The target is a PRD domain-containing protein from Erysipelotrichales.

Target sequence: MDPNIEDIPFVGIEDLIIEDTFSDFNQYFKDYMDEDQLIQFDKNILHNFSLSNLMNTLIILNPIKLLEQVANALDVLQKYLQIRFSNRTCFGLYVHICCLIERLVVSRMGEYKPSDDFLREHKDFVEYVQKAFKPVEDFYGVEIPTEEIIYIFNYVKNN

Starting minibinder sequence: MSKIERKARKLIKELEEALEKESKDIPKPVAPPIMKILQKIIDQGNFRLLIIVAKEVVKALKEIKERKK

Computed backbone of the complex, before any changes:
């Protein structure tokens, strides 16, 4: 309906609650848990909350399996990029990409306009996404369009 | 009351009981108490997140207690 406007207004409330909650609990538990344990604590909450949202959103695909596959691909992408995504970035990407994969499975992308400027300017990022998500694409028989890689970039850029 | 809201209230009651038992043997941290932190989620009405967070907090407290012994 309204392209390019729909992704801005709804980032705030859940993202804000997640950031505050993780910060407060990490402060509380830092005297009892090491950094790896704190990371796993956050990761368990993030995974289960993303799954809860996907259970209400996905119609066709199995949200448990899809989220696992997308999370693995994002772990690979983080290694290629040599950065660690924030909890906010992971949550946004988990939900966004899982929904994207289902859209690609049930809908053929009819017409799309590749962004030649983005491809030229961010060639390494595009290649890393394509390599990281190749297993997901192969499993579901889909191909992530370049336009969608731009949205993934925007999540990572705002990390 | 929704089904998720009722489940969250039950878990909060169980969490309060667990915190009371576990905090007797653990030195008090400088950070705010767990229930004060959870109150922010309760105030927002996000009971799905509350249930998930409460379960993970209880699991963390049990692990800390087991390592102490």

Every structure and effect on binding described here comes from computation, not from experiment.

## Trial 1

Q: Binder Pro29, in a loop, rests against target Tyr28 and Tyr32, while Leu61 in helix 3 meets target Phe29. What does P29D+L61V do to binding?

A: It weakens predicted binding, so the starting design remains the parent sequence. Asp29 finds no lasting partner and Val61 only grazes target Phe29; either loss of nonpolar contact could be responsible.

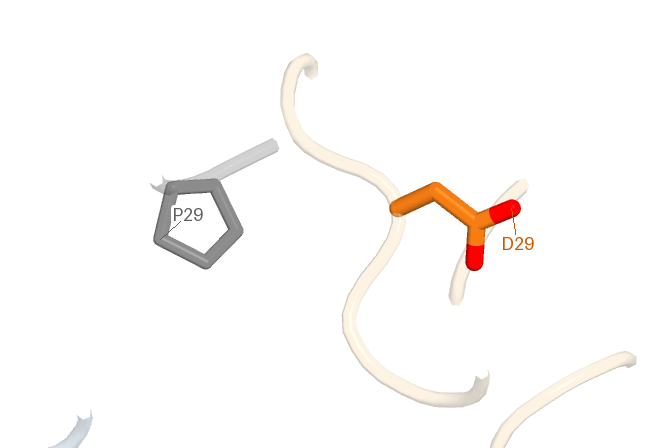
P29D, with the old binder overlaid on the new pose, shows the old side chain in gray and the new in orange; target residues, blue elsewhere, are too distant to draw. In every panel, a dashed line is a polar contact in that particular model; some don't hold up in repeat predictions, and the text doesn't count them.

## Trial 2

Q: Binder Ile37 in helix 2 touches target Asp24 and Phe25. In helix 3, Leu49 meets target Phe49, and Arg67 hydrogen-bonds to target Gln37. How does I37S+L49F+R67Q fare against the parent sequence?

A: It is predicted to fare better and becomes the parent sequence. Binder Phe49 spans target Ile17, Ile18, Thr21, Ile45 and Phe49. Ser37 hydrogen-bonds to target Asp24 and Tyr28, while Gln67 loses arginine's bond. Fuller hydrophobic packing and the serine's bonds may both help, though neither is tested alone.

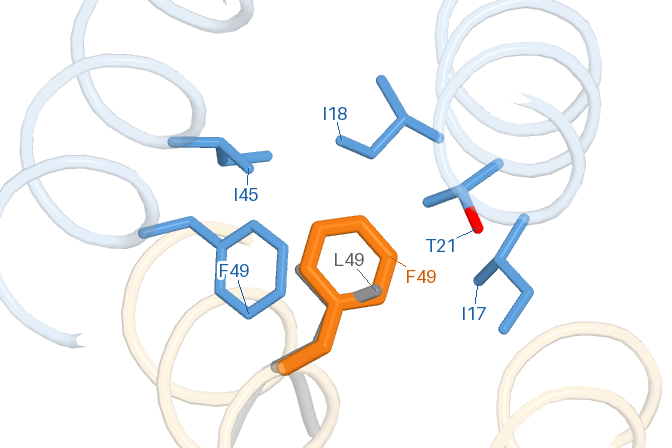
L49F is shown with target Ile17, Ile18, Thr21, Ile45 and Phe49.

## Trial 3

Q: Binder loop residue Lys28 forms a salt bridge with target Asp31, and Leu38 in helix 2 touches target Phe25. Glu56 in helix 3 lies against target Phe41, Asn44 and Ile45, hydrogen-bonding to the asparagine. What follows from K28T+L38M+E56M?

A: Weaker engagement is predicted, and the mutations are dropped. Thr28 trades the salt bridge for hydrogen bonds to target Tyr32, Met38 keeps its contact, and Met56 retains only target Ile45. The lost charge pair or thinner packing may be the cause.

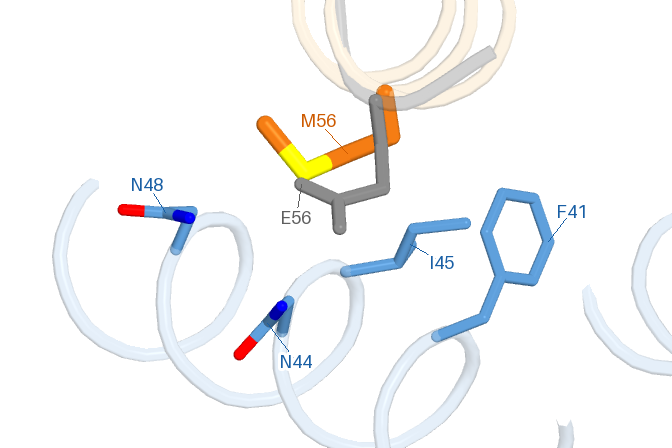
E56M is shown with target Phe41, Asn44, Ile45 and Asn48.

## Trial 4

Q: Binder Pro33 in helix 2 meets target Tyr28 through packing and a backbone hydrogen bond. Val53 in helix 3 touches target Thr21, Phe25 and Ile45. What does P33I+V53I do to binding?

A: It greatly weakens predicted binding and is discarded. Ile33 shifts to target Asp24, Ile53 keeps only target Phe25, and Ser37 loses its bond to target Tyr28. Added bulk may unseat the helices.

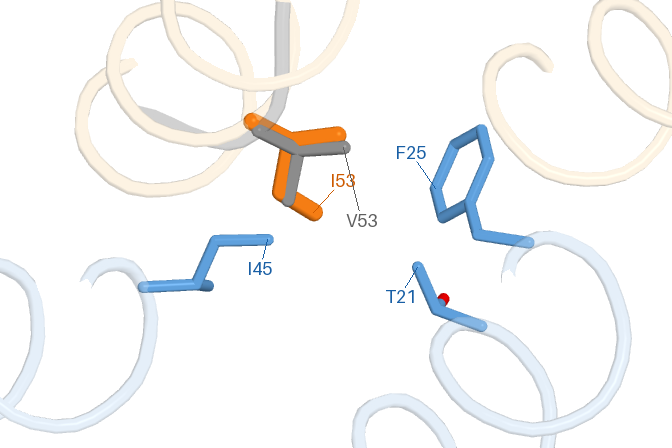
V53I is shown with target Thr21, Phe25 and Ile45.

## Trial 5

Q: In helix 3, binder Ile52 touches target Ile45, Asn48 and Phe49, a turn from Glu56 and its bond to target Asn44. How does I52L+E56M fare?

A: It is predicted to fare far worse, so the parent sequence stays. Leu52 loses target Ile45, and both Met56 and Val57 lose target Phe41, as in trial 3. Together these changes probably loosen helix 3's hold.

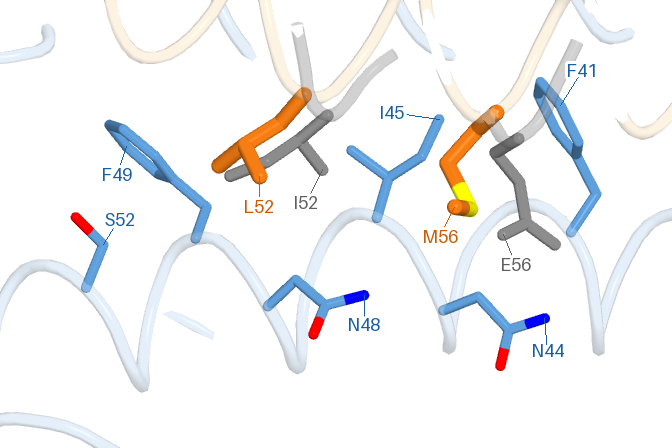
I52L+E56M is shown with target Phe41, Asn44, Ile45, Asn48 and Phe49.

## Trial 6

Q: Binder Glu22 in helix 1 has no stable target partner, and Arg48 in helix 3 just brushes target Ser52 and Asn56. What would you expect of E22N+R48M?

A: Predicted engagement is essentially unchanged, and the parent sequence stays. Asn22 remains unengaged, while Met48 settles against target Ser52. Both positions seem peripheral.

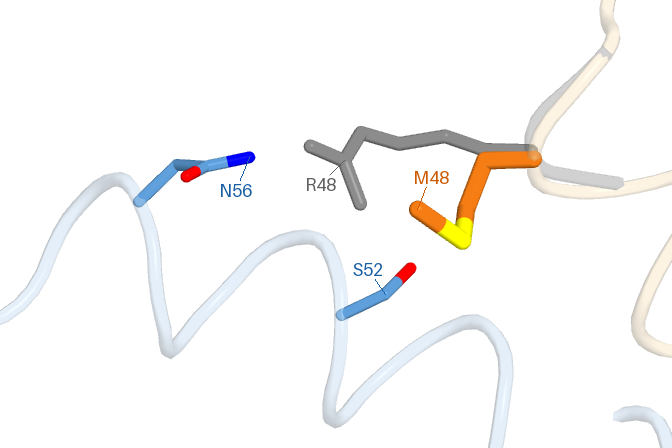
R48M is shown with target Ser52 and Asn56.

## Trial 7

Q: In helix 2, binder Val30 touches target Tyr32, and Ile41 grazes target Thr21. What does V30I+I41L do to binding?

A: It strengthens predicted binding and becomes the parent sequence. Ile30 reaches target Tyr28, Phe29 and Tyr32, while Leu41 only skims the surface. Binder Val57 gains target Phe29 as Leu61 loses it. Isoleucine's extra carbon plausibly fits the aromatic cluster better, although Leu41 may contribute.

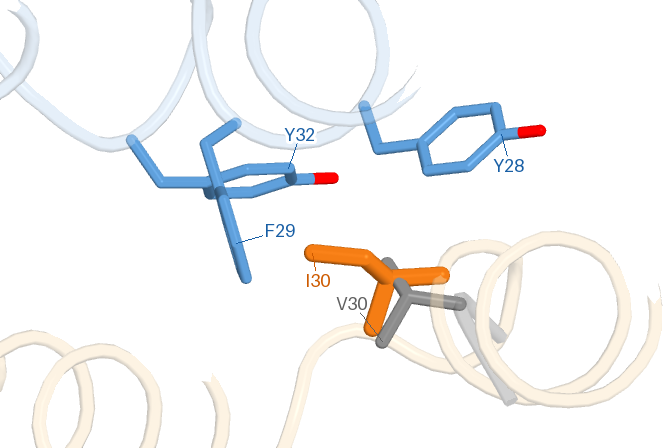
V30I is shown with target Tyr28, Phe29 and Tyr32.

## Trial 8

Q: Binder Ile34 in helix 2 sits against target Phe25 and Phe29, and Glu56 still hydrogen-bonds to target Asn44. How does I34V+E56I fare?

A: It fares worse in the prediction and is dropped. The shorter Val34 misses target Phe29. Ile56 adds target Asn48 but cannot make the hydrogen bond, and Ile52 loses target Ile45. The lost hydrophobic contacts are a likely cost.

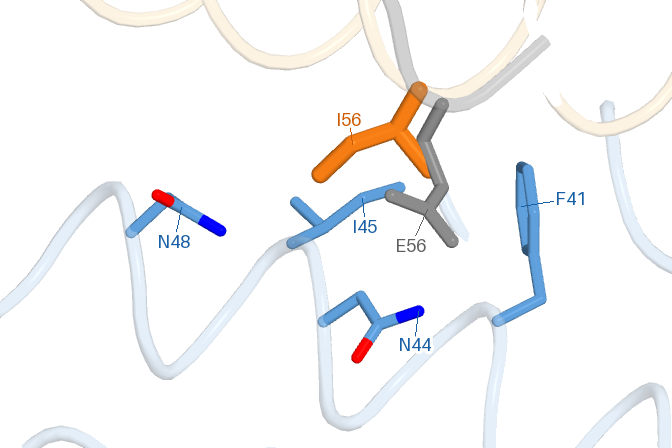
E56I is shown with target Phe41, Asn44, Ile45 and Asn48.

## Trial 9

Q: Binder Phe49 covers the patch around target Ile17, Ile18 and Ile45. Farther along helix 3, Glu63 and Gln67 lightly touch target Gln37. What follows from F49A+E63G+Q67R?

A: Much weaker engagement is predicted, so the parent sequence stays. Ala49 reaches only target Phe49, Gly63 has no lasting contact, and Arg67 remains marginal. Removing the ring probably uncovers the patch, though glycine may also destabilize the helix.

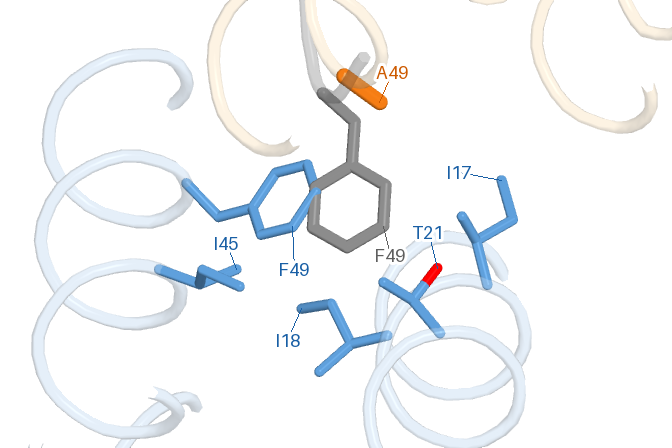
F49A is shown with target Ile17, Ile18, Thr21, Ile45 and Phe49.

## Trial 10

Q: Binder loop residue Asn46 grazes target Ile17, and Glu56 lies across target Phe41, Asn44 and Ile45. What does N46H+E56W do to binding?

A: Predicted binding holds steady, and the parent sequence is kept. His46 rests on target Ile17, while Trp56 keeps glutamate's packing partners and adds target Asn48. The hydrogen bond to target Asn44 disappears, so it seems replaceable, perhaps by extra packing.

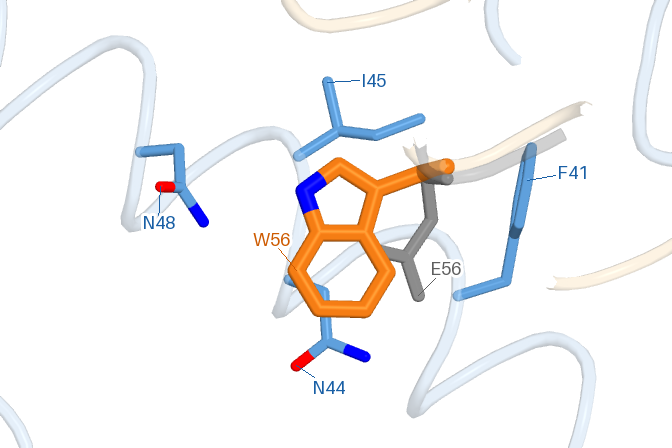
E56W is shown with target Phe41, Asn44, Ile45 and Asn48.

## Trial 11

Q: In helix 2, binder Pro33 touches target Tyr28, and Ser37 hydrogen-bonds to target Asp24 and Tyr28. How does P33F+S37Y fare?

A: It is predicted to fare far worse and is discarded. Phe33 touches target Asp24 and Tyr28, while Tyr37 bonds to target Thr21 instead. Binder Ile34 and Val57 lose target Phe29, suggesting that the new rings wedge the hydrophobic surfaces apart.

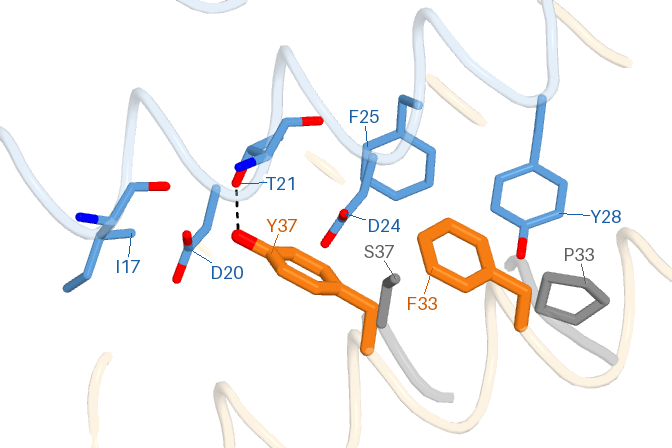
P33F+S37Y is shown with target Asp20, Thr21, Asp24, Phe25 and Tyr28.

## Trial 12

Q: Binder Leu41 in helix 2 skims target Ile17 and Thr21, and loop residue Asn46 brushes the same isoleucine. What would you expect of L41Y+N46L?

A: Predicted engagement weakens, and the mutations are dropped. Tyr41 hydrogen-bonds to target Thr21, Leu46 meets target Ile17, and Ser37 loses its bond to target Asp24. These mixed changes do not clearly explain the result.

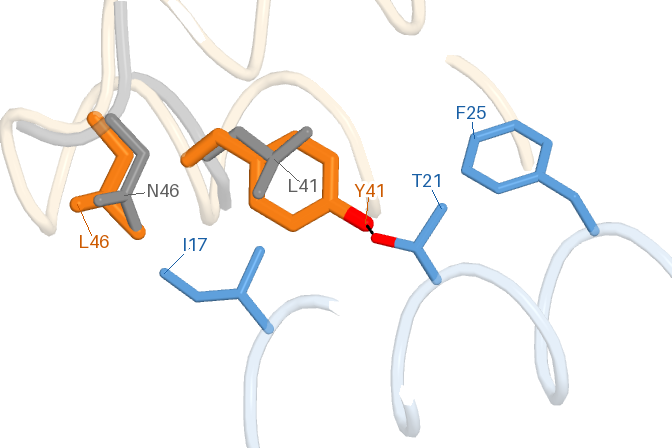
L41Y+N46L is shown with target Ile17, Thr21 and Phe25.

## Trial 13

Q: Binder Ile30 nestles among target Tyr28, Phe29 and Tyr32, Pro33 touches target Tyr28, and Ile52 meets target Ile45, Asn48 and Phe49. What does I30K+P33R+I52F do to binding?

A: It weakens predicted binding, so the parent sequence stays. Lys30 and Arg33 touch only target Tyr28, while Phe52 exchanges target Ile45 for Ser52. Poorer hydrophobic fit at binder position 30 or 52 could account for this.

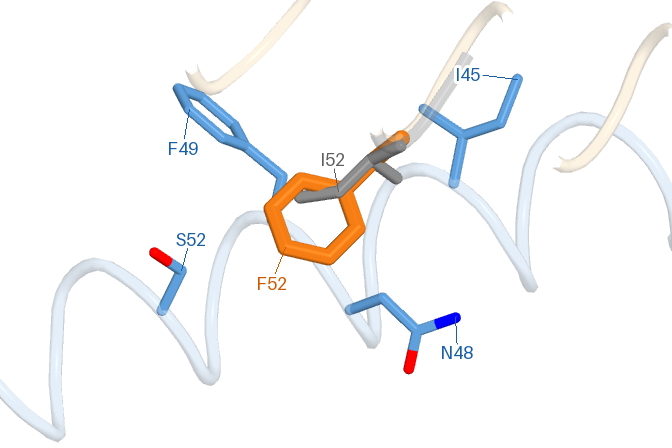
I52F is shown with target Ile45, Asn48, Phe49 and Ser52.

## Trial 14

Q: Binder Ile34 contacts target Phe25 and Phe29, while binder Phe49 covers the patch around target Ile17, Ile18 and Ile45. How does I34F+F49K fare?

A: It is predicted to fare far worse and is dropped. Lys49 forms a salt bridge with target Glu14 but abandons most of the patch. Phe34 and Ile30 both lose target Phe29, and Ser37 loses its bond to target Tyr28. The charge pair apparently cannot repay these losses.

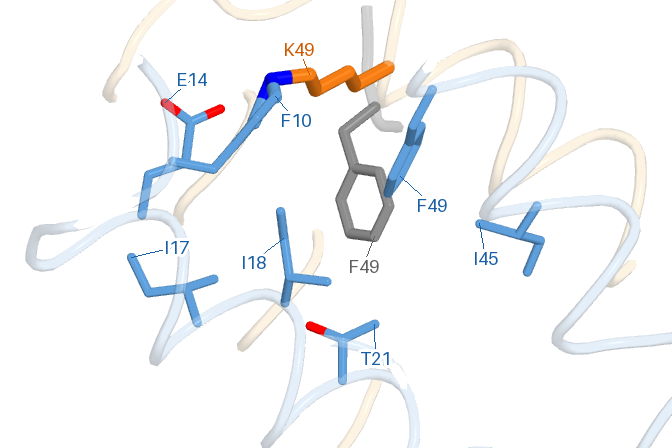
F49K is shown with target Glu14, Ile17, Ile18, Thr21, Ile45 and Phe49.

## Trial 15

Q: In helix 2, binder Pro32 and Lys36 lack stable target contacts, while Pro33 leans on target Tyr28. What follows from P32K+P33K+K36D?

A: Little change in engagement is predicted, and the parent sequence stays. Lys32 and Asp36 remain unengaged, and Lys33 still meets target Tyr28, which may explain the tolerance. Ser37 loses its bond to target Asp24 without evident cost.

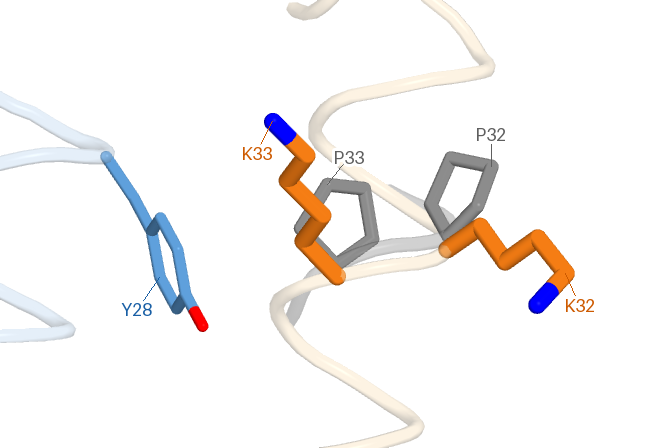
P32K+P33K is shown with target Tyr28.

## Trial 16

Q: Binder Pro33 touches target Tyr28, and Gln67, late in helix 3, grazes target Tyr32 and Gln37. What does P33K+Q67E do to binding?

A: Nothing notable; predicted binding holds and the parent sequence is kept. Lys33 again preserves the tyrosine contact. Glu67 hydrogen-bonds to target Gln37, but at the interface's edge, competition from water probably limits that bond's value.

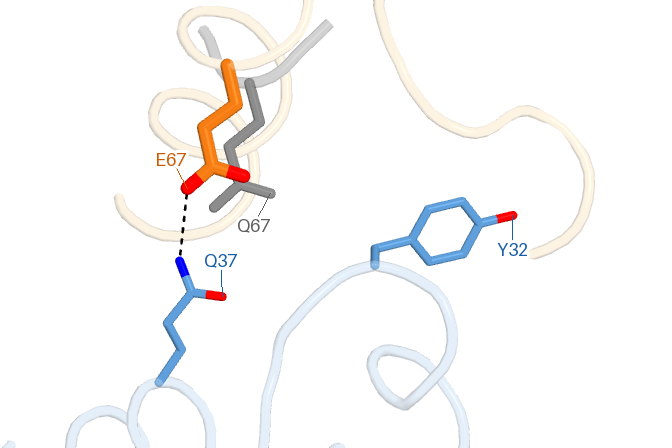
Q67E is shown with target Tyr32 and Gln37.

## Trial 17

Q: Binder Leu38 in helix 2 meets target Phe25, and Ala60 in helix 3 sits against target Phe29 and Phe41. How does L38A+A60S fare?

A: It is predicted to fare about equally and is not adopted. Ala38 loses contact and Ser60 keeps only target Phe41. Binder Leu61 regains target Phe29, possibly compensating.

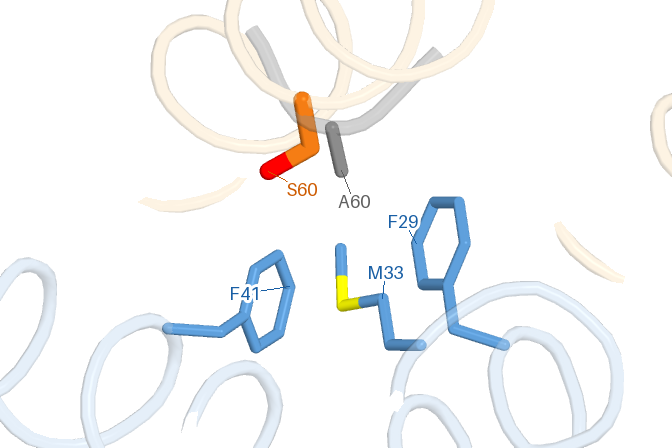
A60S is shown with target Phe29, Met33 and Phe41.

## Trial 18

Q: Along helix 2, binder Ile30 and Ile34 together cover target Phe25, Tyr28, Phe29 and Tyr32, while Ser37 bonds to target Asp24 and Tyr28. What would you expect of I30M+I34W+S37N?

A: Much weaker engagement is predicted, and the mutations are discarded. Met30 has no lasting contact, Trp34 swaps target Phe29 for Tyr28, and Asn37 keeps only the bond to target Asp24. The larger residues at 34 and 37 may keep the helix from seating closely.

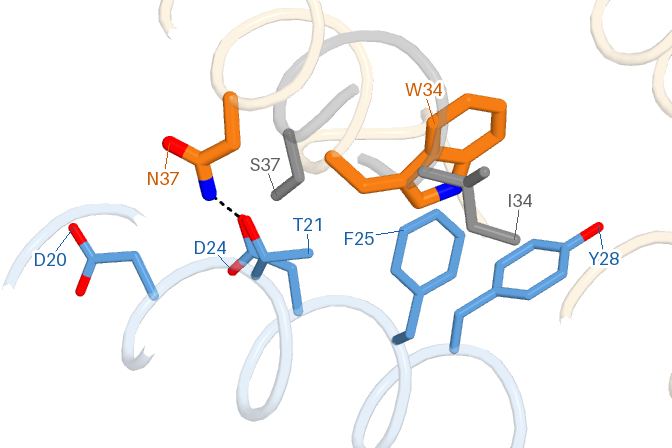
I34W+S37N is shown with target Asp20, Thr21, Asp24, Phe25 and Tyr28, the old binder overlaid on the new pose.

## What the target wants

The best design comes from trial 7 and carries V30I+I37S+I41L+L49F+R67Q. It is predicted to bind far better than the start, with a confidently modelled interface.

Final sequence: MSKIERKARKLIKELEEALEKESKDIPKPIAPPIMKSLQKLIDQGNFRFLIIVAKEVVKALKEIKEQKK

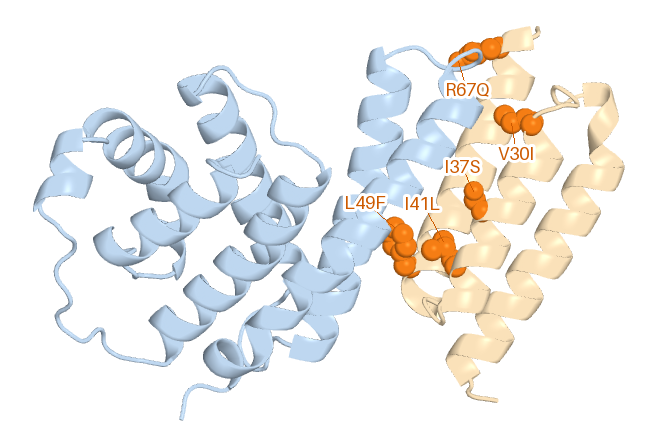
The final complex shows the target in pale blue, the binder in pale orange and the mutated side chains as orange spheres.

The predictions favor two binder helices fitted closely to a largely hydrophobic surface, although the mutations come in groups, so each position's role is inferred. On helix 2, they favor isoleucines at 30 and 34 against the aromatic cluster of target Phe25, Tyr28, Phe29 and Tyr32. Position 37 suits a small, polar serine: every variant that loses its bond to target Tyr28 fares far worse.

On helix 3, they favor phenylalanine at 49 to span the patch around target Ile17, Ile18 and Ile45, followed by the branched Ile52, Val53 and Val57. Binder Ala60 and Ile64 extend the cover over target Phe29. Position 56 appears to need a side chain that reaches target Phe41 and Asn44, as glutamate and tryptophan do and methionine does not.

Binder positions 22, 32, 36, 48 and 67 tolerate the changes tried in the neutral trials, as do Lys33, Ala38 and Ser60. The predictions argue against small or charged residues at 49, bulky ones at 34 and 37, and new polar contacts bought at the expense of central hydrophobic packing.